Interviewer: What is the target?

Designer: A CBS domain-containing protein from Thermoactinomycetaceae, possibly just one domain of it. Every structure and binding outcome here is computed from predicted interfaces, not measured.

Interviewer: The target sequence is MFIRNCMTPRSQLTTVPVDATIQETLDLLEEQGLESAPVVDGQGRLAGVTGYKSIFQSLLHQKGWESSFRTQPITPAVEPIQSLHLDSDFEETLPLVIRHPFVPIVDKKDSTLAGIVKISDIESAMAIAMGYGVKGIRILLGVVTDSPYTLEHLLEALKPYQVNIISVTTFDAGEAAARRILLKLAPTPKVKAIREKLNRRGFRTLSVKQT

The starting design, a 64-residue minibinder, is DILESLEKLKKKFKEFIKSGSGNSDEFSKLIKKFFQLIRKNPNYDEKVRKELQEIAELIEKFFQ

Structure prediction before any mutation:
Amino acid sequence: MFIRNCMTPRSQLTTVPVDATIQETLDLLEEQGLESAPVVDGQGRLAGVTGYKSIFQSLLHQKGWESSFRTQPITPAVEPIQSLHLDSDFEETLPLVIRHPFVPIVDKKDSTLAGIVKISDIESAMAIAMGYGVKGIRILLGVVTDSPYTLEHLLEALKPYQVNIISVTTFDAGEAAARRILLKLAPTPKVKAIREKLNRRGFRTLSVKQT
Amino acid sequence: DILESLEKLKKKFKEFIKSGSGNSDEFSKLIKKFFQLIRKNPNYDEKVRKELQEIAELIEKFFQ
């Protein structure tokens, strides 16, 4: 799954210019209903993140801040944030969204902000990949002998039933390095026949659930 | 009245800190309300300024 296809693209983002004032930044956050936003320079390169908490934290130690903050630059309230690239693996976003509400995505060639990955983008991408909310039949298969042609043999066994495949995931069970296949098929009355065919072809059925 | 609004907000900050919940979303919303109040008027009399300072000190304790 590619980050470019799952991210919120730059064209849909509210960004804060690095030369903005605190008042301009607060106006933008309020106008857009945001708690935080990425900060970019004049060339669109990522400078960091800012928001209500980091703004106030930057002001805490200034005498008279309540009268003077409006025209101050946003720069002291810009926090560093770890970013990824357009060609990064999507799963690299998972540990990063624990620390910040989004992950900035930059273009490798010029470090310009290409987009962000929010928690909701991750949720949508995972739901799509797993076929969540799509009616069908979920089958967990065990594979006794793993080979480079295992998926080809699975697909050949399914071909006579003319059923659409919603999702296919292969993974190791962890303990025995046993290969598993999680298969989701479109609704079909032929579930029993399919299971029997797969068993004959070396795909042991571990569970079946209608969704 | 800004002073009455600040007193209500100060009470909410005290309750949040006392609860010990550490809910980041709730805290951020309180800071947002604080900025909304202080942005309406760039000049304050002494009474309002003291109230703002008391709220700022409460917020500082949470960041520690």

Where does it sit?

Designer: Its second and third helices cover a largely hydrophobic patch, including target L26, Y52, F56, W65 and F69, bordered by charged residues. Edits always refer to the binder, and each trial modifies the incumbent, the best design so far.

Interviewer: True or false: R39M with F63V is predicted to favor binding.

Designer: False; it looks unaffected. M39 keeps contact with target L26 but loses arginine's salt bridges to D27 and E30. V63 only grazes target Q57 and L60, which phenylalanine rested against. The contacts don't explain why these losses cost so little. The incumbent stays.

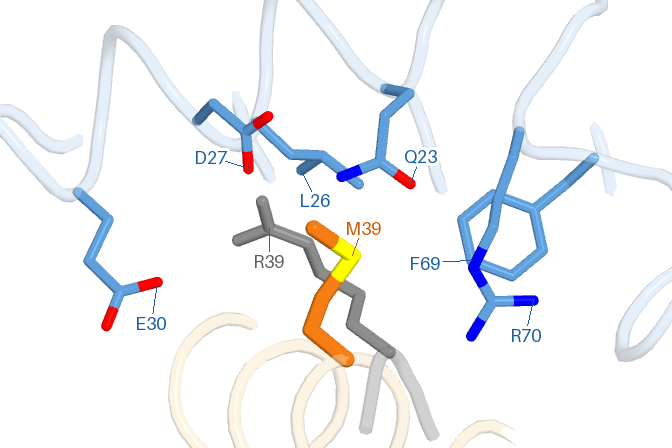
R39M near target L26, D27 and E30, with the old side chain gray, the new orange and target residues blue. Each close-up shows one of several predicted models, with close polar atoms joined by dashes; the description keeps to bonds found in a majority of the models.

Interviewer: Is F35P with F63L a predicted downgrade?

Designer: Yes, a large one, with no reliable placement on the target. Binder F35 filled a hollow lined by target L26, Y52, I55, F56, L59 and F69. Proline removes that ring and disrupts helices, making it the likelier culprit, though F63L isn't tested separately.

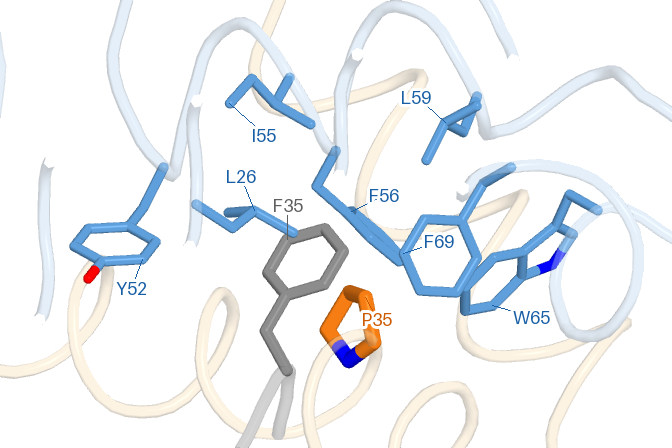
F35P, laid onto the earlier design's pose, among target L26, Y52, F56 and F69.

Interviewer: Predict how K32Q with R39A affects complex formation.

Designer: It is predicted to be disfavored, and the docking is uncertain. Binder K32 lay against target Y52, and R39 reached L26, D27 and E30. Alanine may be too short to cover that leucine.

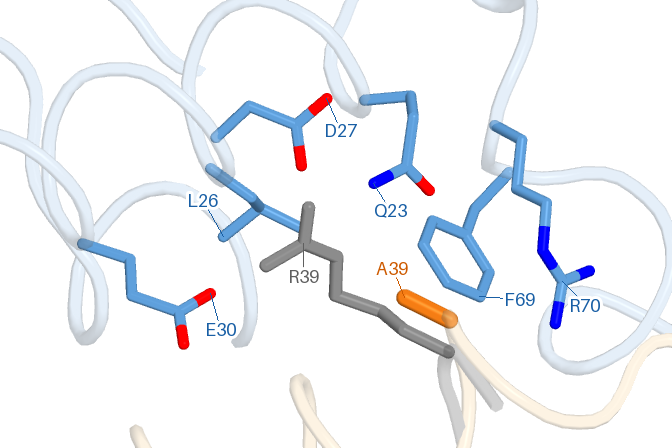
R39A near target L26, D27 and E30.

Interviewer: Is the complex favored or disfavored by I31K with A56L?

Designer: Strongly disfavored in the prediction, with no trustworthy binding arrangement. Binder I31 nestled against target Y52, K53 and F56, and A56 against W65. Lysine could bury a charge beside another lysine, while leucine could crowd the tryptophan.

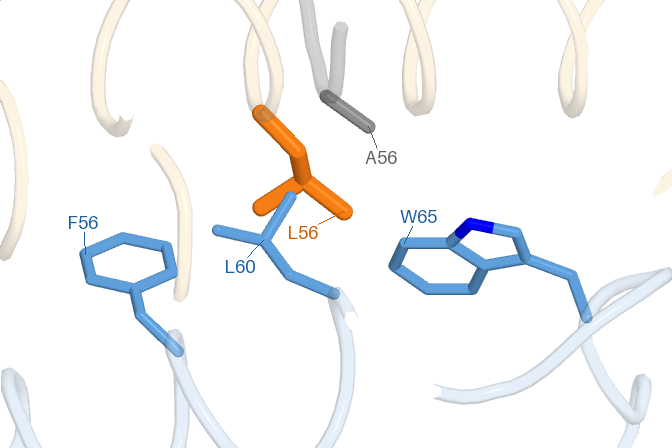
A56L near target F56, L60 and W65.

Interviewer: Classify predicted binding with R39Q and I59S: increased, decreased or unchanged?

Designer: Greatly increased, so this becomes the incumbent. Q39 still covers target L26 and replaces the salt bridges with a hydrogen bond to D27. S59 touches target F56, as isoleucine did, and binder Y44 gains a hydrogen bond to target R70. The smaller serine may let the helices settle closer, but neither edit can take sole credit.

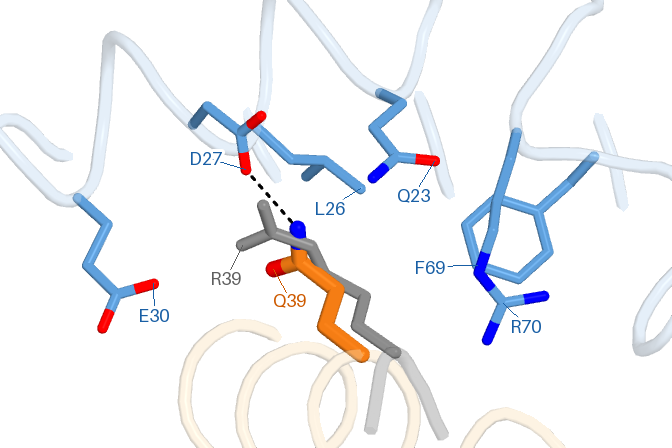
R39Q near target L26, D27, E30 and R70.

Interviewer: Do S24E, R49L and E60W leave predicted binding better or worse?

Designer: Worse, so they are dropped. E24 loses serine's hydrogen bond to target K53, and L49 trades a salt bridge with target E66 for contact with S67. W60 adds target H61 to its L60 contact, but binder F35 shifts from target F69 toward W65. The lost polar links may outweigh the added bulk.

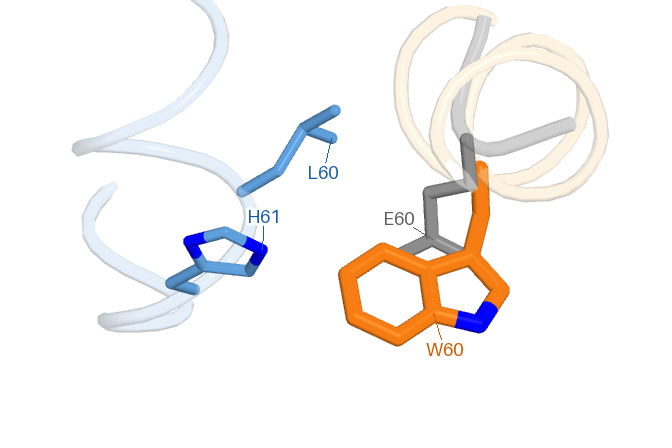
E60W beside target L60 and H61.

Interviewer: True or false: D25K with S59I should favor binding.

Designer: False; predicted binding weakens. K25 merely brushes target E35, without a salt bridge. I59 still meets target F56, but binder F35 loses target Y52 and binder F63 loses target L60. That fits a preference for a small residue at 59, though D25K clouds the comparison.

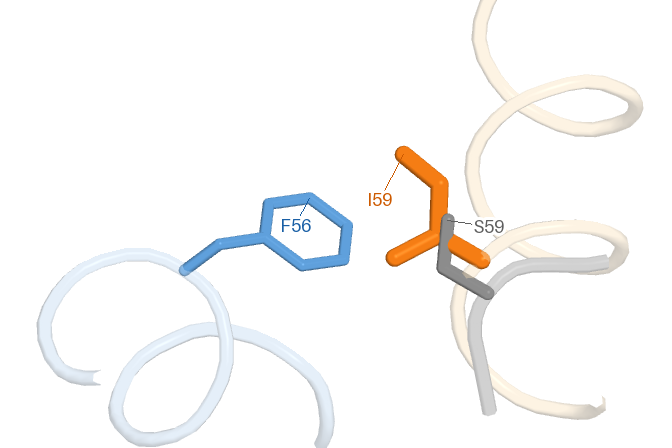
S59I beside target F56.

Interviewer: Would I38L with L52I be a downgrade?

Designer: No, a predicted upgrade, and the new incumbent. L38 retains contact with target W65 and F69 and the backbone hydrogen bond to R70. I52 adds target W65 to its E66 contact, although binder F35 loses target Y52. Shifting the side chains' branch points plausibly improves the fit around the tryptophan.

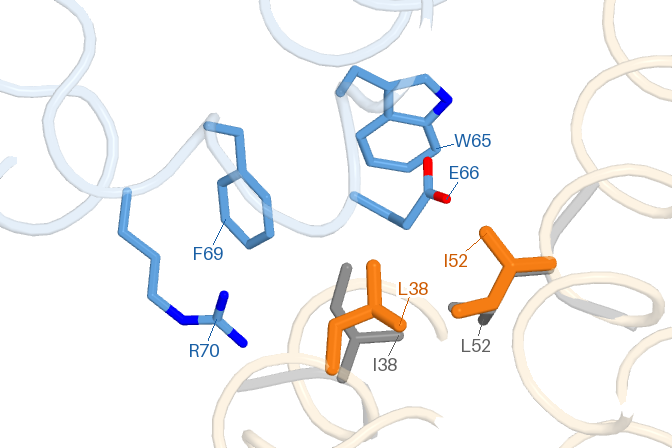
I38L and L52I near target W65, E66, F69 and R70.

Interviewer: What do S28T, Q39L and R49L do to complex formation?

Designer: They are predicted to favor it, and all are carried forward. T28 swaps a hydrogen bond to target E35 for close contact with E35 and K53. L39 gives up the bond to target D27 and lies against L26 and R70. L49 abandons polar links to target E66 and S67 to rest on W65 and E66. Binder N41 gains a backbone hydrogen bond to target R70 as Y44 loses its bond there.

Greater nonpolar coverage seems to pay, despite binder D25 now approaching the like-charged target E35. R49L also appeared in a losing trial, so its own contribution is unclear.

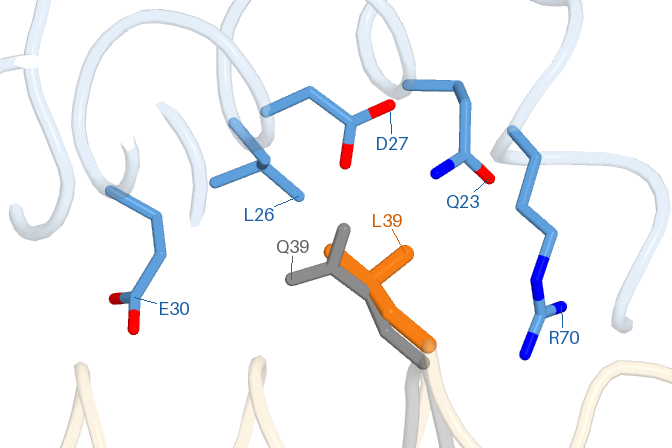
Q39L near target L26, D27 and R70.

Interviewer: Is the complex favored or disfavored by K32R with F34L?

Designer: Neither, by prediction, so the incumbent stands. R32 keeps target Y52 and adds a salt bridge to E30, while L34 keeps target F56 but loses W65. These could cancel, or both could be minor.

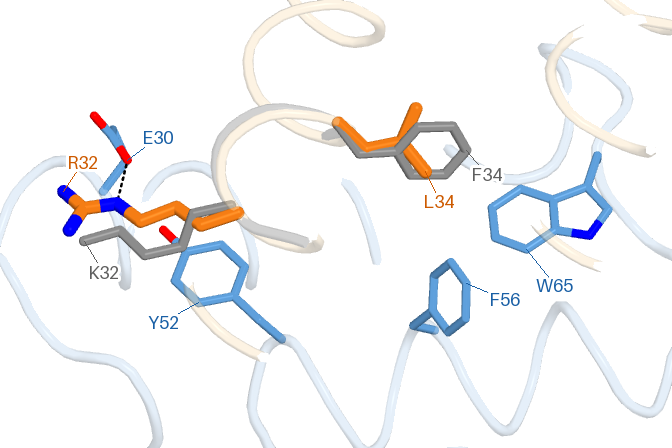
K32R and F34L near target E30, Y52, F56 and W65.

Interviewer: How would you classify predicted binding with S24D and K32R?

Designer: Unchanged, and neither is kept. D24 turns serine's hydrogen bond with target K53 into a salt bridge, and R32 again pairs with target E30. Charge pairs at the rim may barely repay the cost of shedding water.

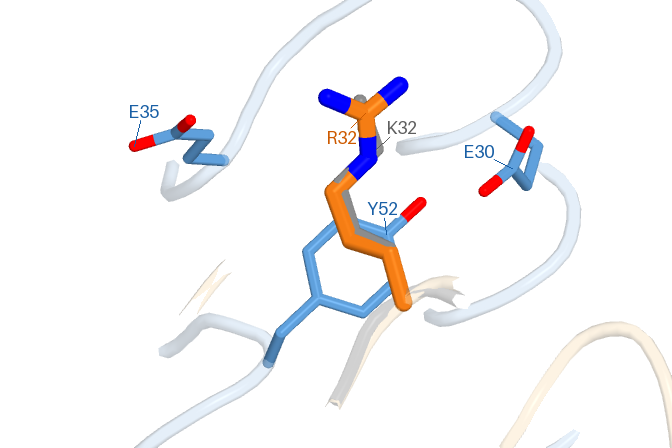
K32R near target E30, E35 and Y52.

Interviewer: Are T28Y and F34I expected to bind better or worse?

Designer: Far worse. Y28 keeps target K53 but loses E35, and I34 keeps target F56 but loses W65. Binder S24 and Y44 also lose hydrogen bonds to target K53 and the W65 backbone. Leucine at 34 lost W65 without evident harm, so I suspect tyrosine's bulk or isoleucine's branching, which suits helices less well.

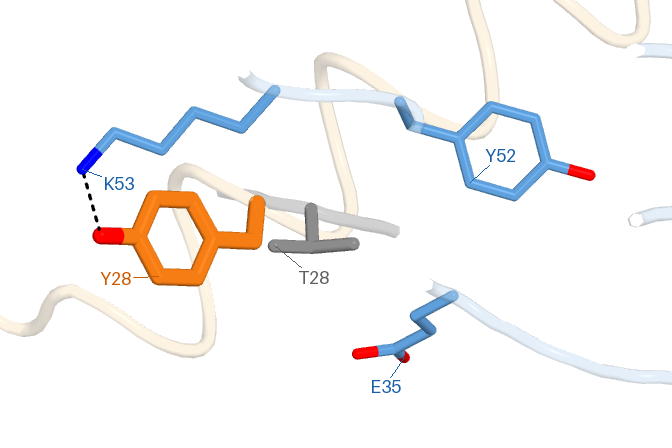
T28Y near target E35, Y52 and K53.

Interviewer: True or false: F34H, F62I and F63M would favor binding.

Designer: False; predicted binding falls sharply. H34 still meets target F56 and W65, M63 still meets F56, Q57 and L60, and position 62 stays off the interface. However, binder Y44 loses its hold on target W65, E66 and S67, bonding to R70 instead. A polar histidine among aromatic rings, or altered packing within the binder, could be responsible.

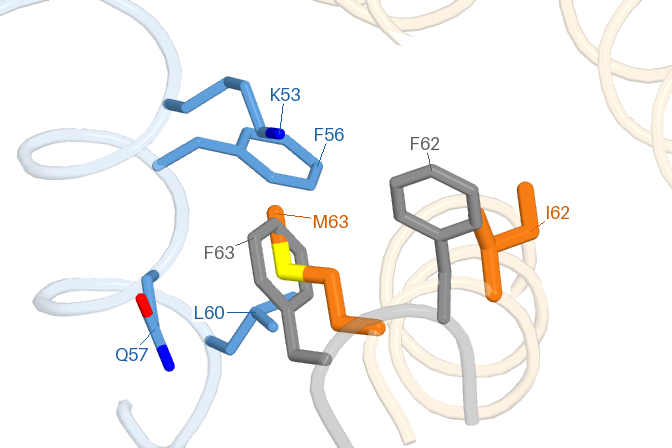
F63M and F62I, with target K53, F56, Q57 and L60.

Interviewer: Should K32R with E57A count as a downgrade?

Designer: No, a lateral move in the prediction, and it isn't adopted. R32 adds its salt bridge to target E30, while position 57 only skims target L60 with either side chain, probably leaving little to gain or lose.

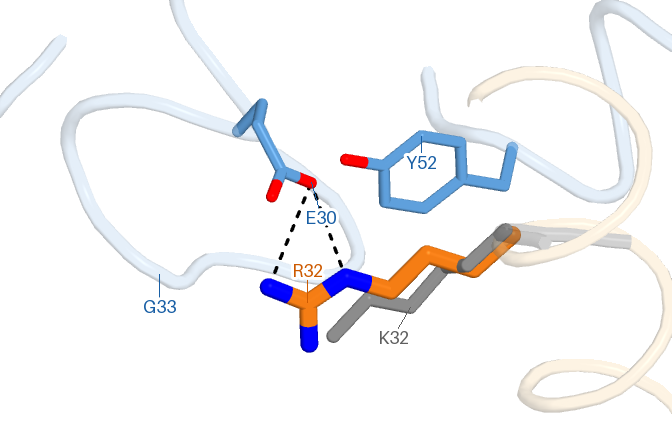
K32R near target E30 and Y52.

Interviewer: Predict the effect of K32R, Q36M and P42G.

Designer: Complex formation looks unaffected, so the incumbent remains. R32 pairs with target E30, and M36 leans on that residue where glutamine hydrogen-bonded. G42 gains a backbone bond to target S67, which proline barely reached, but binder Y44 loses its bonds to the target's W65 and S67 backbone. The exchanges seem to balance.

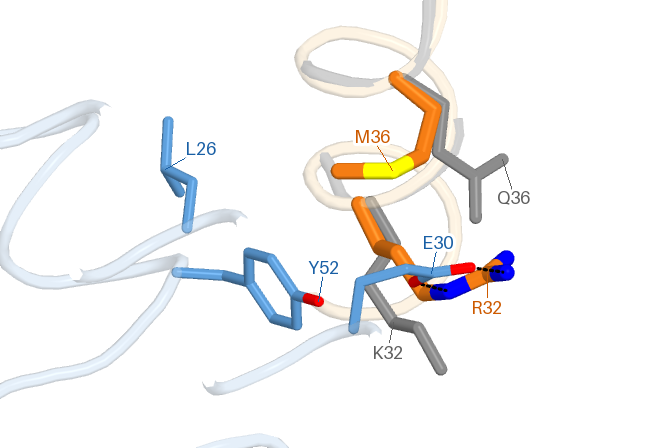
K32R and Q36M near target L26, E30 and Y52.

Interviewer: Do Q36M and A56T favor or disfavor the complex?

Designer: Neither, as modelled, and they aren't retained. M36 again loses the hydrogen bond to target E30. T56 trades alanine's snug contact with target F56 and W65 for contact with L60 and a hydrogen bond to W65. Binder Y44 again loses its bonds to the target backbone, so those appear dispensable.

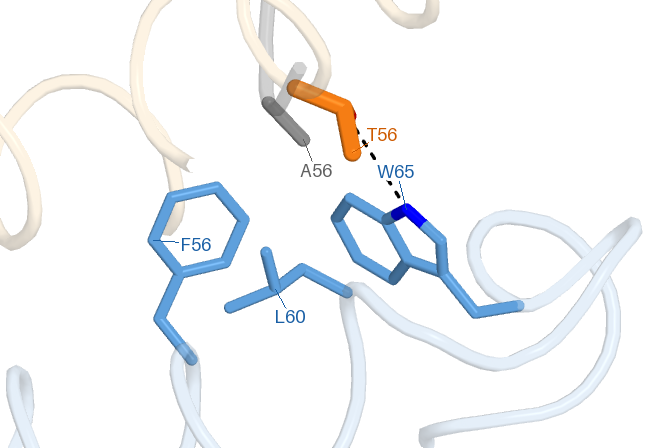
A56T near target F56, L60 and W65.

Interviewer: Is predicted binding increased, decreased or unchanged by K32E with Q53E?

Designer: Unchanged. E32 still lies against target Y52 and E53 against target W65, while binder K29 gains a salt bridge to target E35. Lysine, arginine and glutamate all serve at 32, suggesting that its carbon stretch matters more than its charge.

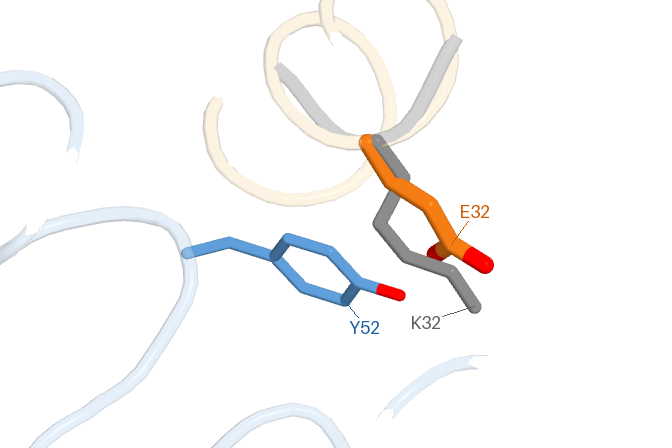
K32E beside target Y52.

Interviewer: Which design is best overall?

Designer: The incumbent carrying S28T, I38L, R39L, R49L, L52I and I59S. Its modelled interface is confident, and its predicted binding is far better than the starting design's.

Its sequence is DILESLEKLKKKFKEFIKSGSGNSDEFTKLIKKFFQLLLKNPNYDEKVLKEIQEIAELSEKFFQ

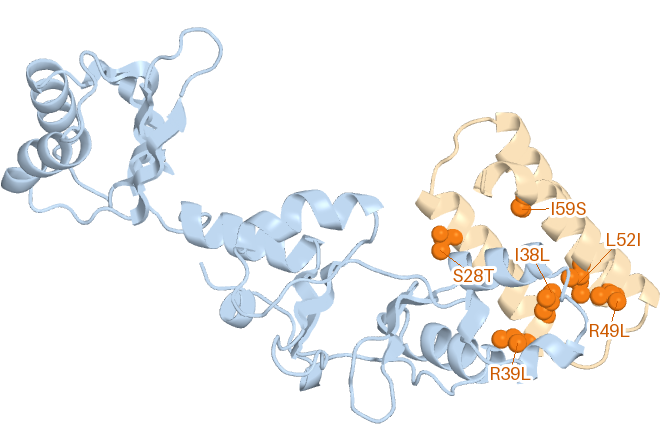
The final complex, with the target pale blue, the binder pale orange and side chains that differ from the start as orange spheres.

Interviewer: What does this target want from a binder?

Designer: The predictions favor a hydrophobic center, with binder I31 and F35 against the patch around target F56, and F34 and F63 alongside. They favor aliphatic residues at binder 38, 49 and 52 around target W65, leucine at 39 over target L26, and small residues at 28, 56 and 59. Extra salt bridges at the rim bring no clear predicted gain.

Since the edits came in groups, the warnings are tentative: avoid proline at binder 35, charge at 31, alanine at 39, histidine or isoleucine at 34, and bulk at 28, 56 or 59.